# Problems in Antibody Design Against a YkuS Family Protein

A histidine on a short helix is the most distinctive feature of this site. It can stack against aromatic rings, rest against greasy side chains and take part in hydrogen bonds, and the starting antibody surrounds it with residues from both chains. The target is a YkuS family protein from a Bacillota bacterium. Nothing here has been tested at the bench: the structures, like every verdict on binding, are computed.

Target sequence: MHQAKVAVDENLTPVRSLLEQVGYQVVPISELHSADCVVVTGGADNVMGMQTTHTKATIIATPGMTAEEVVALVEDRLR

Starting antibody, heavy then light variable domain: VH: QVQLQESGPGLVEPSGTLSLTCAVSGGSVSGLQLWTWVRQTPGTGLEWIGEILSGTYTGYNPSLKSRVTISVDKSKNQFSLKLSSVIAADTAAYYCARFDFDDWAFAYWGQGTLVTVSS VL: DIQMTQSPSSLSASVGDRVSITCRASQNVDDDLNWYQQKPGKAPKLLINAASTLQSGVPSRVSGSGSGTDFTLTISSLQSEDFATYYCQQTLSPPLTFGQGTKVEIK

Structure prediction before any mutation:
């Protein structure tokens, strides 16, 4: 089994730190094509978008979400 | 329905700058998708030029990296391509496209525009 | 860069024929392999994503298979609208490279 790779927007420092603590390989957003999950910052115009596939997932971290909430979504999608 | 349309000069002089714009309708260029340029010649086929995730990241083909810039203009709902120091080999049909995270593929393409590098 | 090699470069076929096009990647691309159809003067049209997932509106006679380095696009009973050029593309690692194309021509 390989460690799941999560590409995370560079400005989401608490999310990046927590993902590393729970055991994911956190990579820069520039590696999004090879990642298992992509976490990006969304603005007020963005709706939290989760795509259920067996290959990739995209999670939009919106204002008001805690790092714990974002990481829980990542764990749910990669389970 | 998302639609993409390329525009720009069809003729560029050698050593000049190729400049194209993609107008996006039926969706927002600020949407969290990868806005992409691809070019095609009969001899070299399809070539990925680069992509932009608005406000976050740009990625370029290493073969063009020193000469290429992709940018977004939110107020006009457009994204653009600049390719500097053009040569005859840059003559191609240029497409804008959207890479969708849903499909992990290019589901939406512009019609393409031919750019010729010649004096 | 990951090289994508298609075979054959062209083929001639008749309506009703079964045709297969292969695509080989120079290194593992998992299932991150797409197929496009392109007709003259038109942009590519996405047919298959993730090696085998058929896009909405694409007829069921079109199918994709494979994983890793070896992939196949199959058209089980060729129709007149299927005469076109077909491209594979890997999306695992930039630059997102395409195969050289396979032209399917009327015999």
């Amino acid at each position: 089994m390989h460690q799941a790779k999560v590409a995370v927007d560079e400005n989401l420092t608490p999310v990046r730190s927590l993902l590393e603590q729970v055991g994911y390989q956190v990579v820069p957003i520039s590696e999004l094509h090879s990642a298992d999950c992509v976490v990006v910052t969304g603005g007020a115009d963005n709706v939290m978008g989760m795509q259920t596939t067996h290959t990739k997932a995209t999670i939009i971290a919106t204002p008001g979400m805690t790092a714990e909430e974002v990481v829980a979504l990542v764990e749910d999608r990669l389970r | 329905q998302v639609q993409l349309q390329e525009s720009g000069p069809g003729l560029v002089e050698p050593s000049g700058t190729l400049s194209l714009t993609c107008a996006v309708s039926g969706g927002s260029v600020s949407g969290l998708q990868l806005w992409t340029w691809v070019r095609q010649t009969p001899g070299t086929g399809l070539e990925w030029i680069g992509e932009i995730l608005s406000g976050t990241y740009t990625g370029y083909n290493p073969s063009l990296k020193s000469r290429v810039t992709i940018s977004v203009d939110k107020s006009k709902n457009q994204f653009s391509l600049k390719l500097s120091s053009v040569i005859a080999a840059d003559t191609a049909a240029y497409y804008c496209a959207r890479f969708d995270f849903d499909d992990w593929a290019f589901a939406y393409w512009g019609q393409g525009t031919l750019v010729t590098v010649s004096s | 860069d990951i090289q994508m090699t298609q075979s054959p470069s062209s083929l001639s076929a008749s309506v009703g024929d079964r045709v297969s096009i292969t695509c080989r990647a120079s290194q593992n691309v998992d299932d991150d392999l797409n197929w496009y159809q392109q007709k003259p003067g038109k942009a590519p049209k996405l047919l298959i994503n993730a090696a085998s997932t058929l896009q909405s509106g694409v007829p069921s006679r079109v199918s994709g298979s494979g994983s890793g380095t070896d992939f196949t696009l199959t058209i089980s009973s060729l129709q007149s609208e299927d005469f076109a050029t077909y491209y594979c593309q890997q999306t695992l690692s930039p630059p997102l490279t395409f195969g050289q194309g396979t032209k399917v021509e009327i015999k």

Numbers run sequentially along each chain shown and follow no antibody numbering scheme. H: marks the antibody's heavy chain and L: its light chain; target residues carry no prefix. The histidine is H33. Around it lie L32 and S34 on the same helix, a greasy patch of I29, V38, V40 and I60, and a polar loop running from T53 to K56. In the starting model, H:E51, H:F99, H:W104, L:P94 and L:L96 all meet H33, while L:D32 forms a salt bridge with K56. The starting antibody is the first working design, and each design below is compared with the working design of its moment.

1. Problem: Design 1 makes two changes. H:L32I is in CDR-H1, where the leucine rests against V40, N46 and I60. L:A50E is in CDR-L2, where the alanine has no steady contact. Does the pair help? Solution: The pair is predicted to be neutral, so the working design stays as it is. H:I32 keeps only V40, while L:E50 now lies against H54. A small loss on the greasy side may offset a small gain on the polar side.

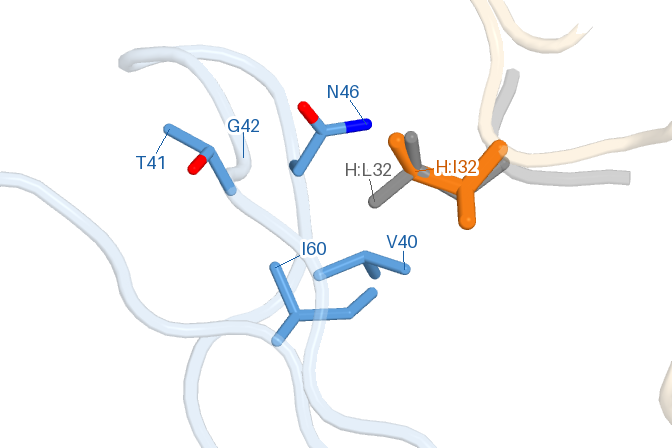
H:L32I near V40, N46 and I60, with the old side chain in gray, the new one in orange and target residues in blue. Only one of the repeated predictions is pictured each time, with dashes for its possible hydrogen bonds; the description keeps to bonds found in a majority of the models.

2. Problem: Design 2 trims two side chains. H:L53A is in CDR-H2, where the leucine only grazes V40; H:F99G is in CDR-H3, where the phenylalanine lies against H33. How much does the lost bulk matter? Solution: This design ranks far worse, and both changes are dropped. Neither new residue holds a steady contact, although H:F101 reaches V38 and the backbone of L:T91 hydrogen-bonds to H33. Glycine has no side chain to offer H33, a likely part of the loss.

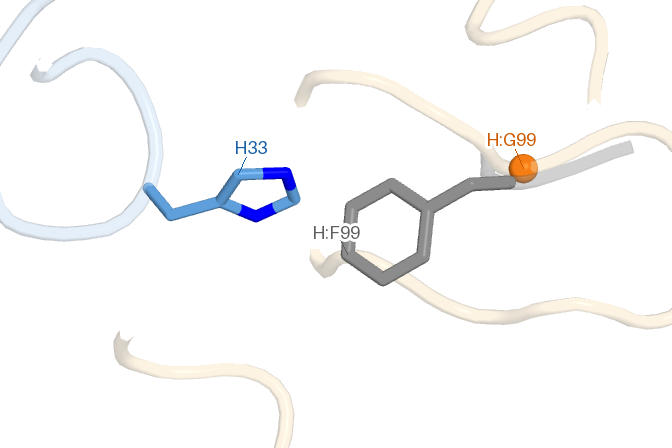
H:F99G beside target H33.

3. Problem: Design 3 combines H:Y57N in CDR-H2 with H:W104F in CDR-H3. The tyrosine covers I29, S30 and L32; the tryptophan covers L32, H33 and K56. Can smaller side chains do the same work? Solution: By the model, this design is less likely to bind, and the working design stands. H:N57 keeps I29 and gains a hydrogen bond to D9, while H:F104 keeps only H33. H:L53 and H:F101 pick up V40 and L32, but H:L32 lets go of V40. The likely cost is lost aromatic surface, though the two changes cannot be separated.

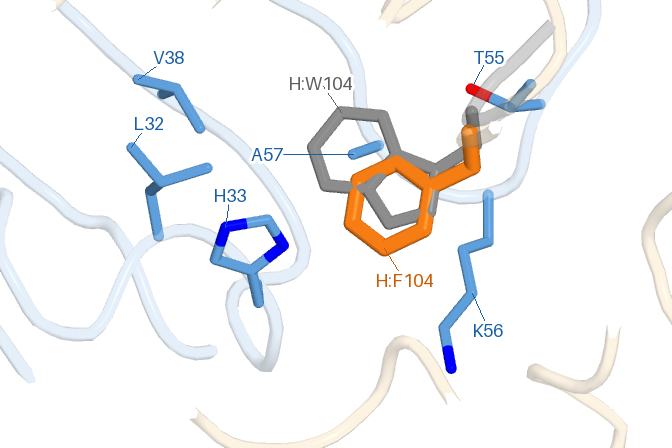
H:W104F among target residues L32, H33 and K56.

4. Problem: Design 4 makes four changes: H:S30T in CDR-H1, H:F99R and H:F101W in CDR-H3, and L:T91S in CDR-L3. The old serine grazes N46, H:F99 lies against H33, H:F101 against T58, and L:T91 just reaches H33. What happens when so much shifts at once? Solution: Predicted affinity decreases by a large margin, and none of the four is kept. H:R99 hydrogen-bonds to H33, and H:W101 moves onto L32, V38 and I59. Meanwhile H:E51 and L:L96 lose their packing against H33, and L:L92 leaves S34. The larger tryptophan may crowd its neighbors, but the blame cannot be divided.

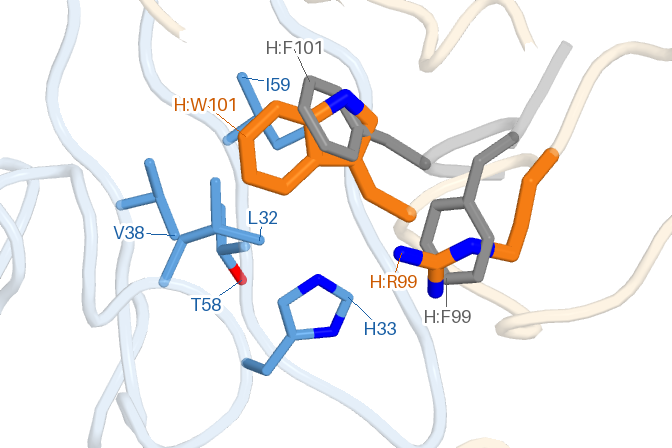
H:F99R and H:F101W near target residues L32, H33, V38 and T58.

5. Problem: Design 5 tries H:L32I again, now with H:F99L. As before, H:L32 touches V40, N46 and I60, and H:F99 lies against H33. Is an aliphatic side chain enough at both places? Solution: This design ranks better and becomes the working design, with both changes carried forward. H:I32 holds V40 and I60, whereas H:L99 merely brushes H33. H:W104 now reaches V38, and the backbone of L:T91 hydrogen-bonds to H33. These gains may make up for the weaker contact at position 99, but neither change is isolated.

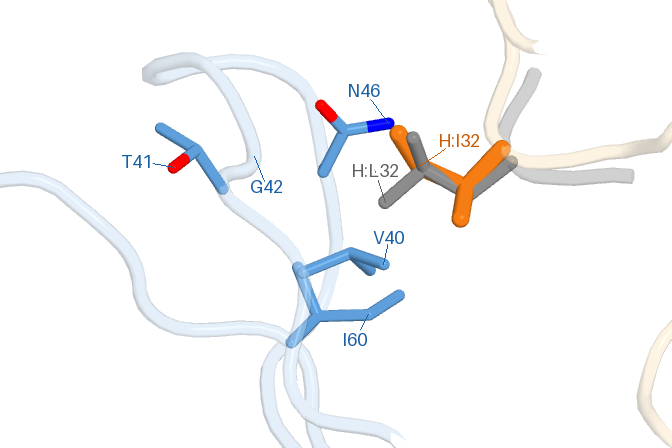
H:L32I near target residues V40, N46 and I60.

6. Problem: Design 6 pairs H:T58R in CDR-H2, where the threonine has no steady contact, with L:L96F in CDR-L3, where the leucine rests against H33. Does a bigger, aromatic neighbor suit the histidine? Solution: The pair is predicted to be strongly deleterious, and both changes are dropped. H:R58 still touches nothing steadily, and L:F96 still meets H33. Lost are the contacts of H:T56 with I29 and of H:W104 with V38, along with the L:T91 backbone bond to H33. Phenylalanine's extra bulk may disturb this packed spot, though the pair leaves that unproven.

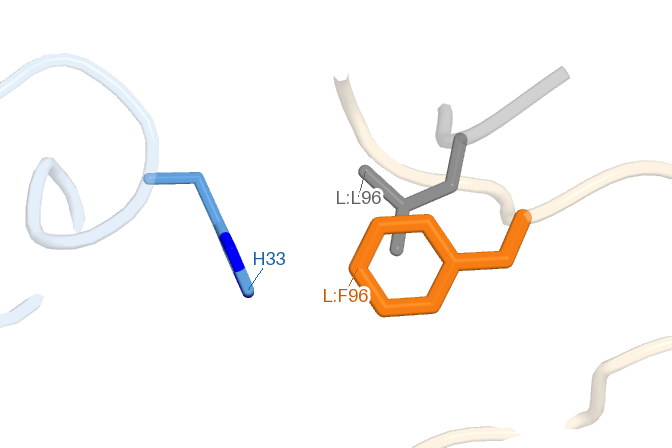
L:L96F beside target H33.

7. Problem: Design 7 changes H:L53K in CDR-H2 and L:L96Y in CDR-L3. The first leucine grazes V40; the second rests against H33. Would new polar bonds repay the swap? Solution: They do not, by the model: the design ranks far worse and is set aside. H:K53 forms a salt bridge with D9 and covers V40, and L:Y96 both hydrogen-bonds to H33 and lies against it. Yet the whole antibody sits differently, and H:L34, H:E51 and H:T56 lose their contacts with L32, H33 and I29. The new bonds probably cost more packing than they return.

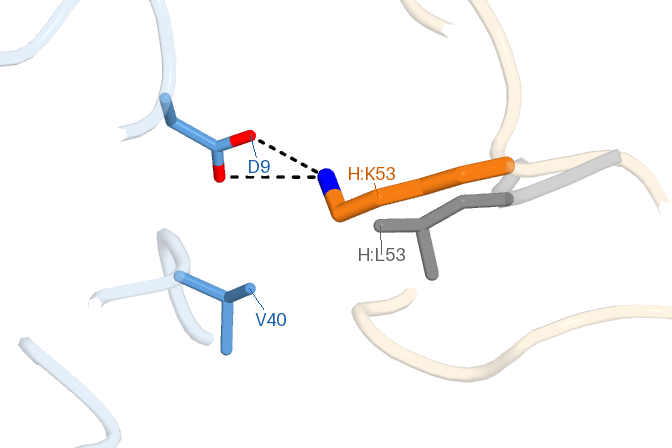
H:L53K near target residues D9 and V40.

8. Problem: Design 8 makes four changes: H:T58R in CDR-H2, H:D103V in CDR-H3, L:A50E in CDR-L2 and L:S93E in CDR-L3. H:T58 has no steady contact; H:D103 skims T52 and H54, L:A50 skims H54, and L:S93 skims H33. Can the polar loop be better used? Solution: This design is more likely to bind, by the model, and all four changes join the working design. L:E50 hydrogen-bonds to T53, T55 and the backbone of H54. H:V103 only grazes T53, and H:R58 and L:E93 hold nothing steadily. Some older contacts go, including H:T56 with I29. A glutamate suits this hydroxyl-rich loop, so its bonds may well contribute, though the set is untested piece by piece.

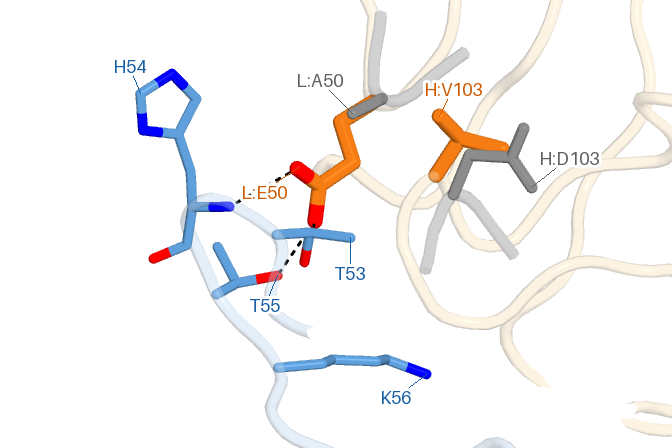
H:D103V and L:A50E near target residues T53, H54 and T55.

9. Problem: Design 9 makes four changes: H:L34W in CDR-H1, H:F101E and H:V103D in CDR-H3, and L:E50M in CDR-L2. H:L34 rests against L32, H:F101 against Q51 and T58, H:V103 grazes T53, and L:E50 bonds to T53, T55 and the H54 backbone. Does the interface survive? Solution: Predicted affinity falls sharply, and the working design is unchanged. The model finds no placement it can trust, so no new contacts can be read and the contacts cannot explain the result.

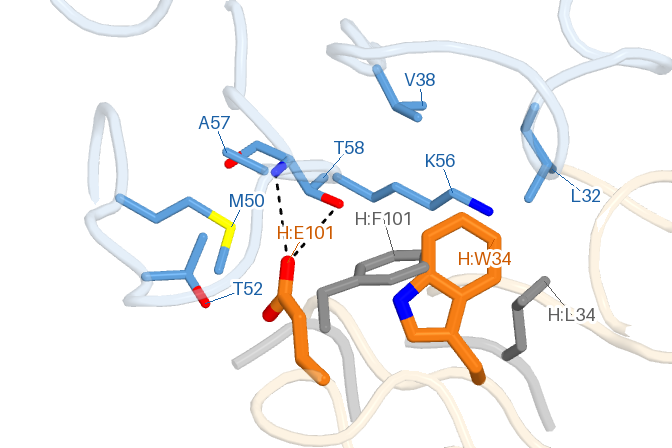
H:L34W and H:F101E near target residues L32, T52 and T58.

10. Problem: Design 10 changes H:G31D in CDR-H1 and H:L99F in CDR-H3. The glycine just reaches N46, and the leucine only brushes H33. What does restoring the aromatic ring do in this new setting? Solution: The pair is predicted to be beneficial, and both changes enter the working design. H:F99 lies firmly against H33 again, while H:D31 still only skims N46. The backbone of H:I32 and the side chain of H:Q33 both hydrogen-bond to Q51, although the L:T91 backbone bond to H33 is gone. Aromatic contact with the histidine is a plausible contributor, but H:G31D arrives with it.

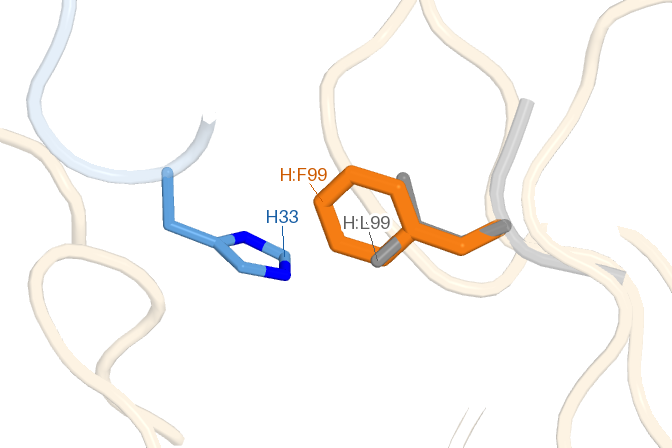
H:L99F beside target H33.

11. Problem: Design 11 pairs H:F101Y in CDR-H3 with L:P94G in CDR-L3. H:F101 rests against Q51 and T58, and L:P94 against H33. Are these conservative trims? Solution: The design ranks far worse, and neither change is kept. H:Y101 touches the same two residues as before, but L:G94 only grazes H33. H:S30 loses its packing on D45, and the H:I32 backbone bond to Q51 disappears. Lost proline surface at H33 is one possible cause; an added hydroxyl at position 101 cannot be ruled out as another.

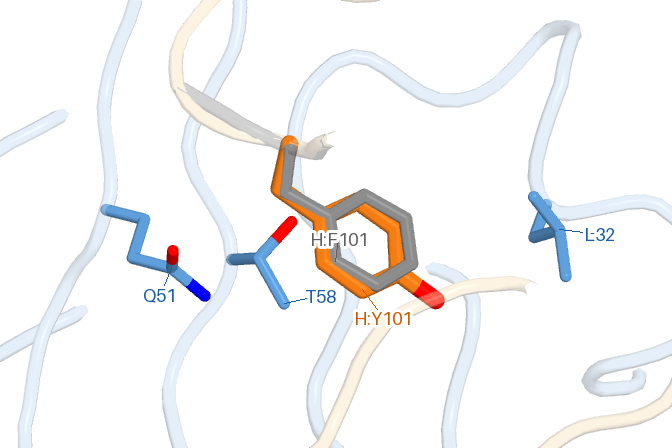
H:F101Y near target residues L32, Q51 and T58.

12. Problem: Design 12 changes H:W104K in CDR-H3, L:V29I in CDR-L1, and L:E93T and L:L96F in CDR-L3. The tryptophan covers L32, H33 and K56, and L:L96 rests against H33; the other two have no steady contact. Can a lysine stand in for the tryptophan? Solution: By the model, this design is much less likely to bind, and all four changes are dropped. H:K104 only brushes T53, while L:F96 still meets H33. The CDR-H1 bonds to Q51 vanish too. Lysine lacks the broad aromatic surface and brings a positive charge near K56, a probable part of the damage.

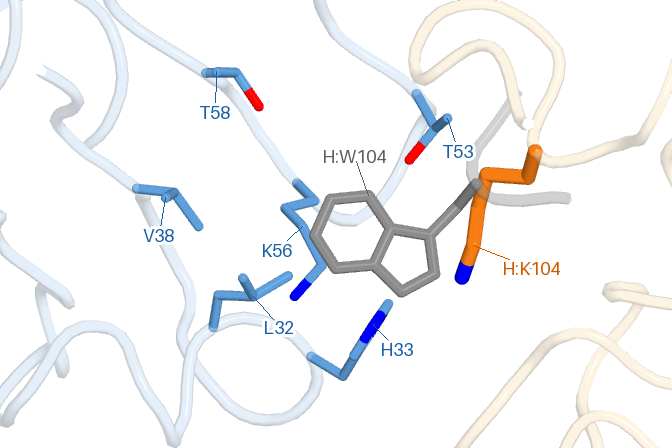
H:W104K near target residues L32, H33, T53 and K56.

13. Problem: Design 13 combines H:V103I in CDR-H3 with L:E50A in CDR-L2. H:V103 skims T53; L:E50 bonds to T53, T55 and the H54 backbone. How much rests on the glutamate? Solution: The pair is predicted to be highly deleterious, so the working design keeps both old residues. L:A50 lies against H54 but makes no hydrogen bonds, and H:I103 just reaches T52. H:S30 loses its packing on D45, and the CDR-H1 bonds to Q51 go as well. Losing the glutamate's polar bonds is the likelier cause.

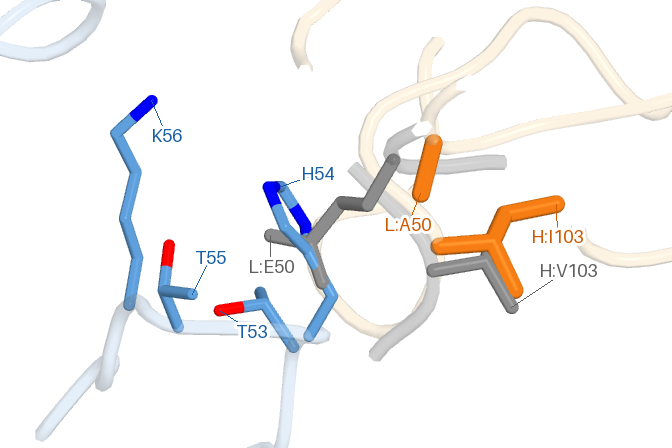
H:V103I and L:E50A near target residues T53, H54 and T55.

14. Problem: Design 14 takes H:F99L in CDR-H3 together with L:E50A in CDR-L2. The phenylalanine lies against H33, and the glutamate holds the T53 to T55 loop. Is leucine still acceptable at position 99? Solution: The design ranks far worse and is dropped. H:L99 and L:A50 only graze H33 and H54. H:W104 gains V38 and H54, but H:S30 loses its packing on D45 and CDR-H1 its bonds to Q51. Weaker aromatic and polar contacts both fit the result, so leucine's share stays open.

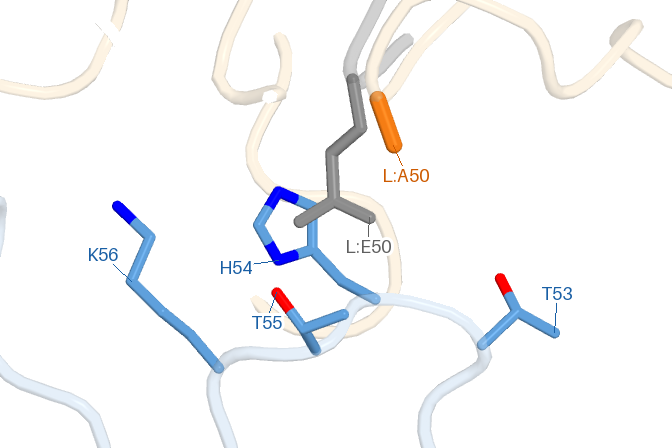
L:E50A near target residues T53, H54 and T55.

15. Problem: Design 15 changes H:I32D in CDR-H1 and H:F99H in CDR-H3. The isoleucine rests against V40, N46 and I60, and its backbone bonds to Q51; the phenylalanine lies against H33. What does polarity do here? Solution: Predicted affinity decreases greatly, and both changes are refused. H:D32 keeps only V40, and H:H99 merely skims H33. H:W104 gains V38 and H54, yet H:S30 and H:Q33 lose their bonds to N46 and Q51. A charged aspartate is a poor match for greasy V40 and I60, which probably accounts for some of the drop.

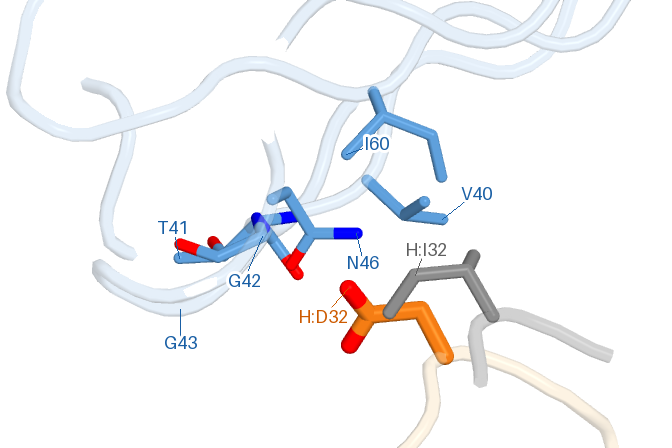
H:I32D near target residues V40, N46 and I60.

16. Problem: Design 16 makes four changes: H:R58T in CDR-H2, H:F106L in CDR-H3, L:E50A in CDR-L2 and L:E93S in CDR-L3. Only L:E50 has steady contacts, its bonds to T53, T55 and the H54 backbone. Do the silent positions matter? Solution: The design ranks far worse, and the working design holds. L:A50 and L:S93 only graze H54 and H33. L:D32 gains a hydrogen bond to H54 and H:D102 a backbone bond to T53, but CDR-H1 loses its bonds to Q51. The missing glutamate bonds offer the clearest explanation, while the other three positions remain unresolved.

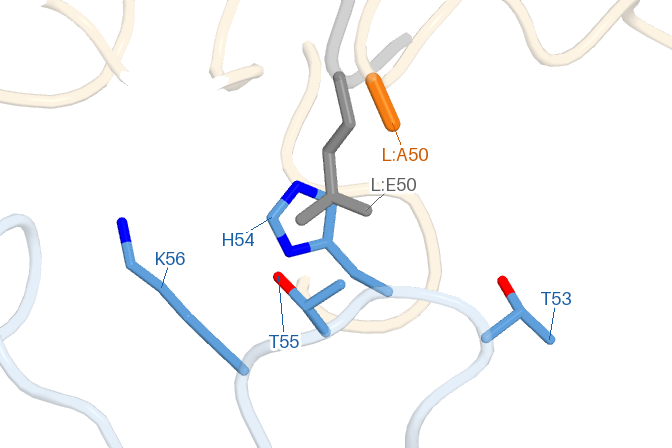
L:E50A near target residues T53, H54 and T55.

17. Problem: Design 17 changes H:I32L in CDR-H1, H:D102S and H:V103L in CDR-H3, and L:E50A in CDR-L2. H:I32 covers V40, N46 and I60, H:D102 skims Q51, T52 and T53, H:V103 skims T53, and L:E50 holds the polar loop. Do these milder swaps fare better? Solution: The design still ranks worse, and none is kept. H:L32 retains N46 and I60 but not V40, H:S102 and H:L103 skim the same residues as before, and L:A50 has no steady contact. H:L53 also leaves I29. Lost polar bonds at L:E50 again fit the decline, without proving its cause.

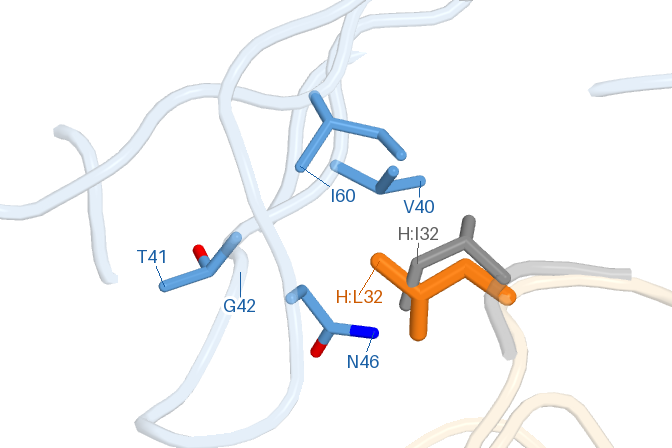
H:I32L near target residues V40, N46 and I60.

The best design overall is design 10, predicted to rank far better than the starting antibody. It differs from the start by H:G31D, H:L32I, H:T58R, H:D103V, L:A50E and L:S93E, with H:F99 back to its original phenylalanine.

Final antibody, heavy then light variable domain: VH: QVQLQESGPGLVEPSGTLSLTCAVSGGSVSDIQLWTWVRQTPGTGLEWIGEILSGTYRGYNPSLKSRVTISVDKSKNQFSLKLSSVIAADTAAYYCARFDFDVWAFAYWGQGTLVTVSS VL: DIQMTQSPSSLSASVGDRVSITCRASQNVDDDLNWYQQKPGKAPKLLINEASTLQSGVPSRVSGSGSGTDFTLTISSLQSEDFATYYCQQTLEPPLTFGQGTKVEIK

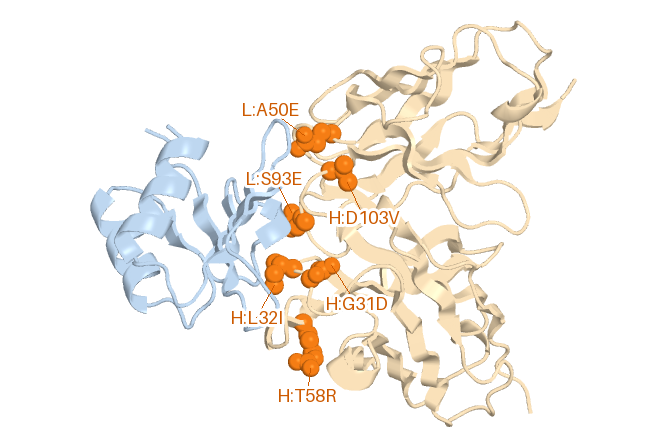
The whole final complex, with the target in pale blue, the binder in pale orange and the side chains that differ from the start as orange spheres.

What does this target want? Around H33, the predictions favor snug, mostly nonpolar packing. H:W104 is best left as tryptophan, since phenylalanine and lysine both appear in weaker designs. At H:99, phenylalanine is the choice in the best design; leucine appears in one improved design and one failure, while glycine, arginine and histidine appear only in failures. L:L96 and L:P94 should stay: aromatic replacements at 96 fail even while touching H33.

Over V40 and I60, H:32 calls for an aliphatic side chain, with isoleucine preferred and aspartate avoided. H:F101 is best kept, because tryptophan, glutamate and tyrosine all sit in far weaker designs. On the T53 to T55 loop, the predictions favor a glutamate at L:50, whose side chain can hydrogen-bond there; every design that removes it ranks lower, though always alongside other changes. The L:D32 salt bridge with K56 is never altered directly, so keeping it is merely prudent. The roles of H:D31, H:R58, H:V103 and L:E93 remain unclear, as they make little or no steady contact.

Avoid trading greasy or aromatic packing for a single new polar bond, and avoid extra bulk in the crowded space around H33.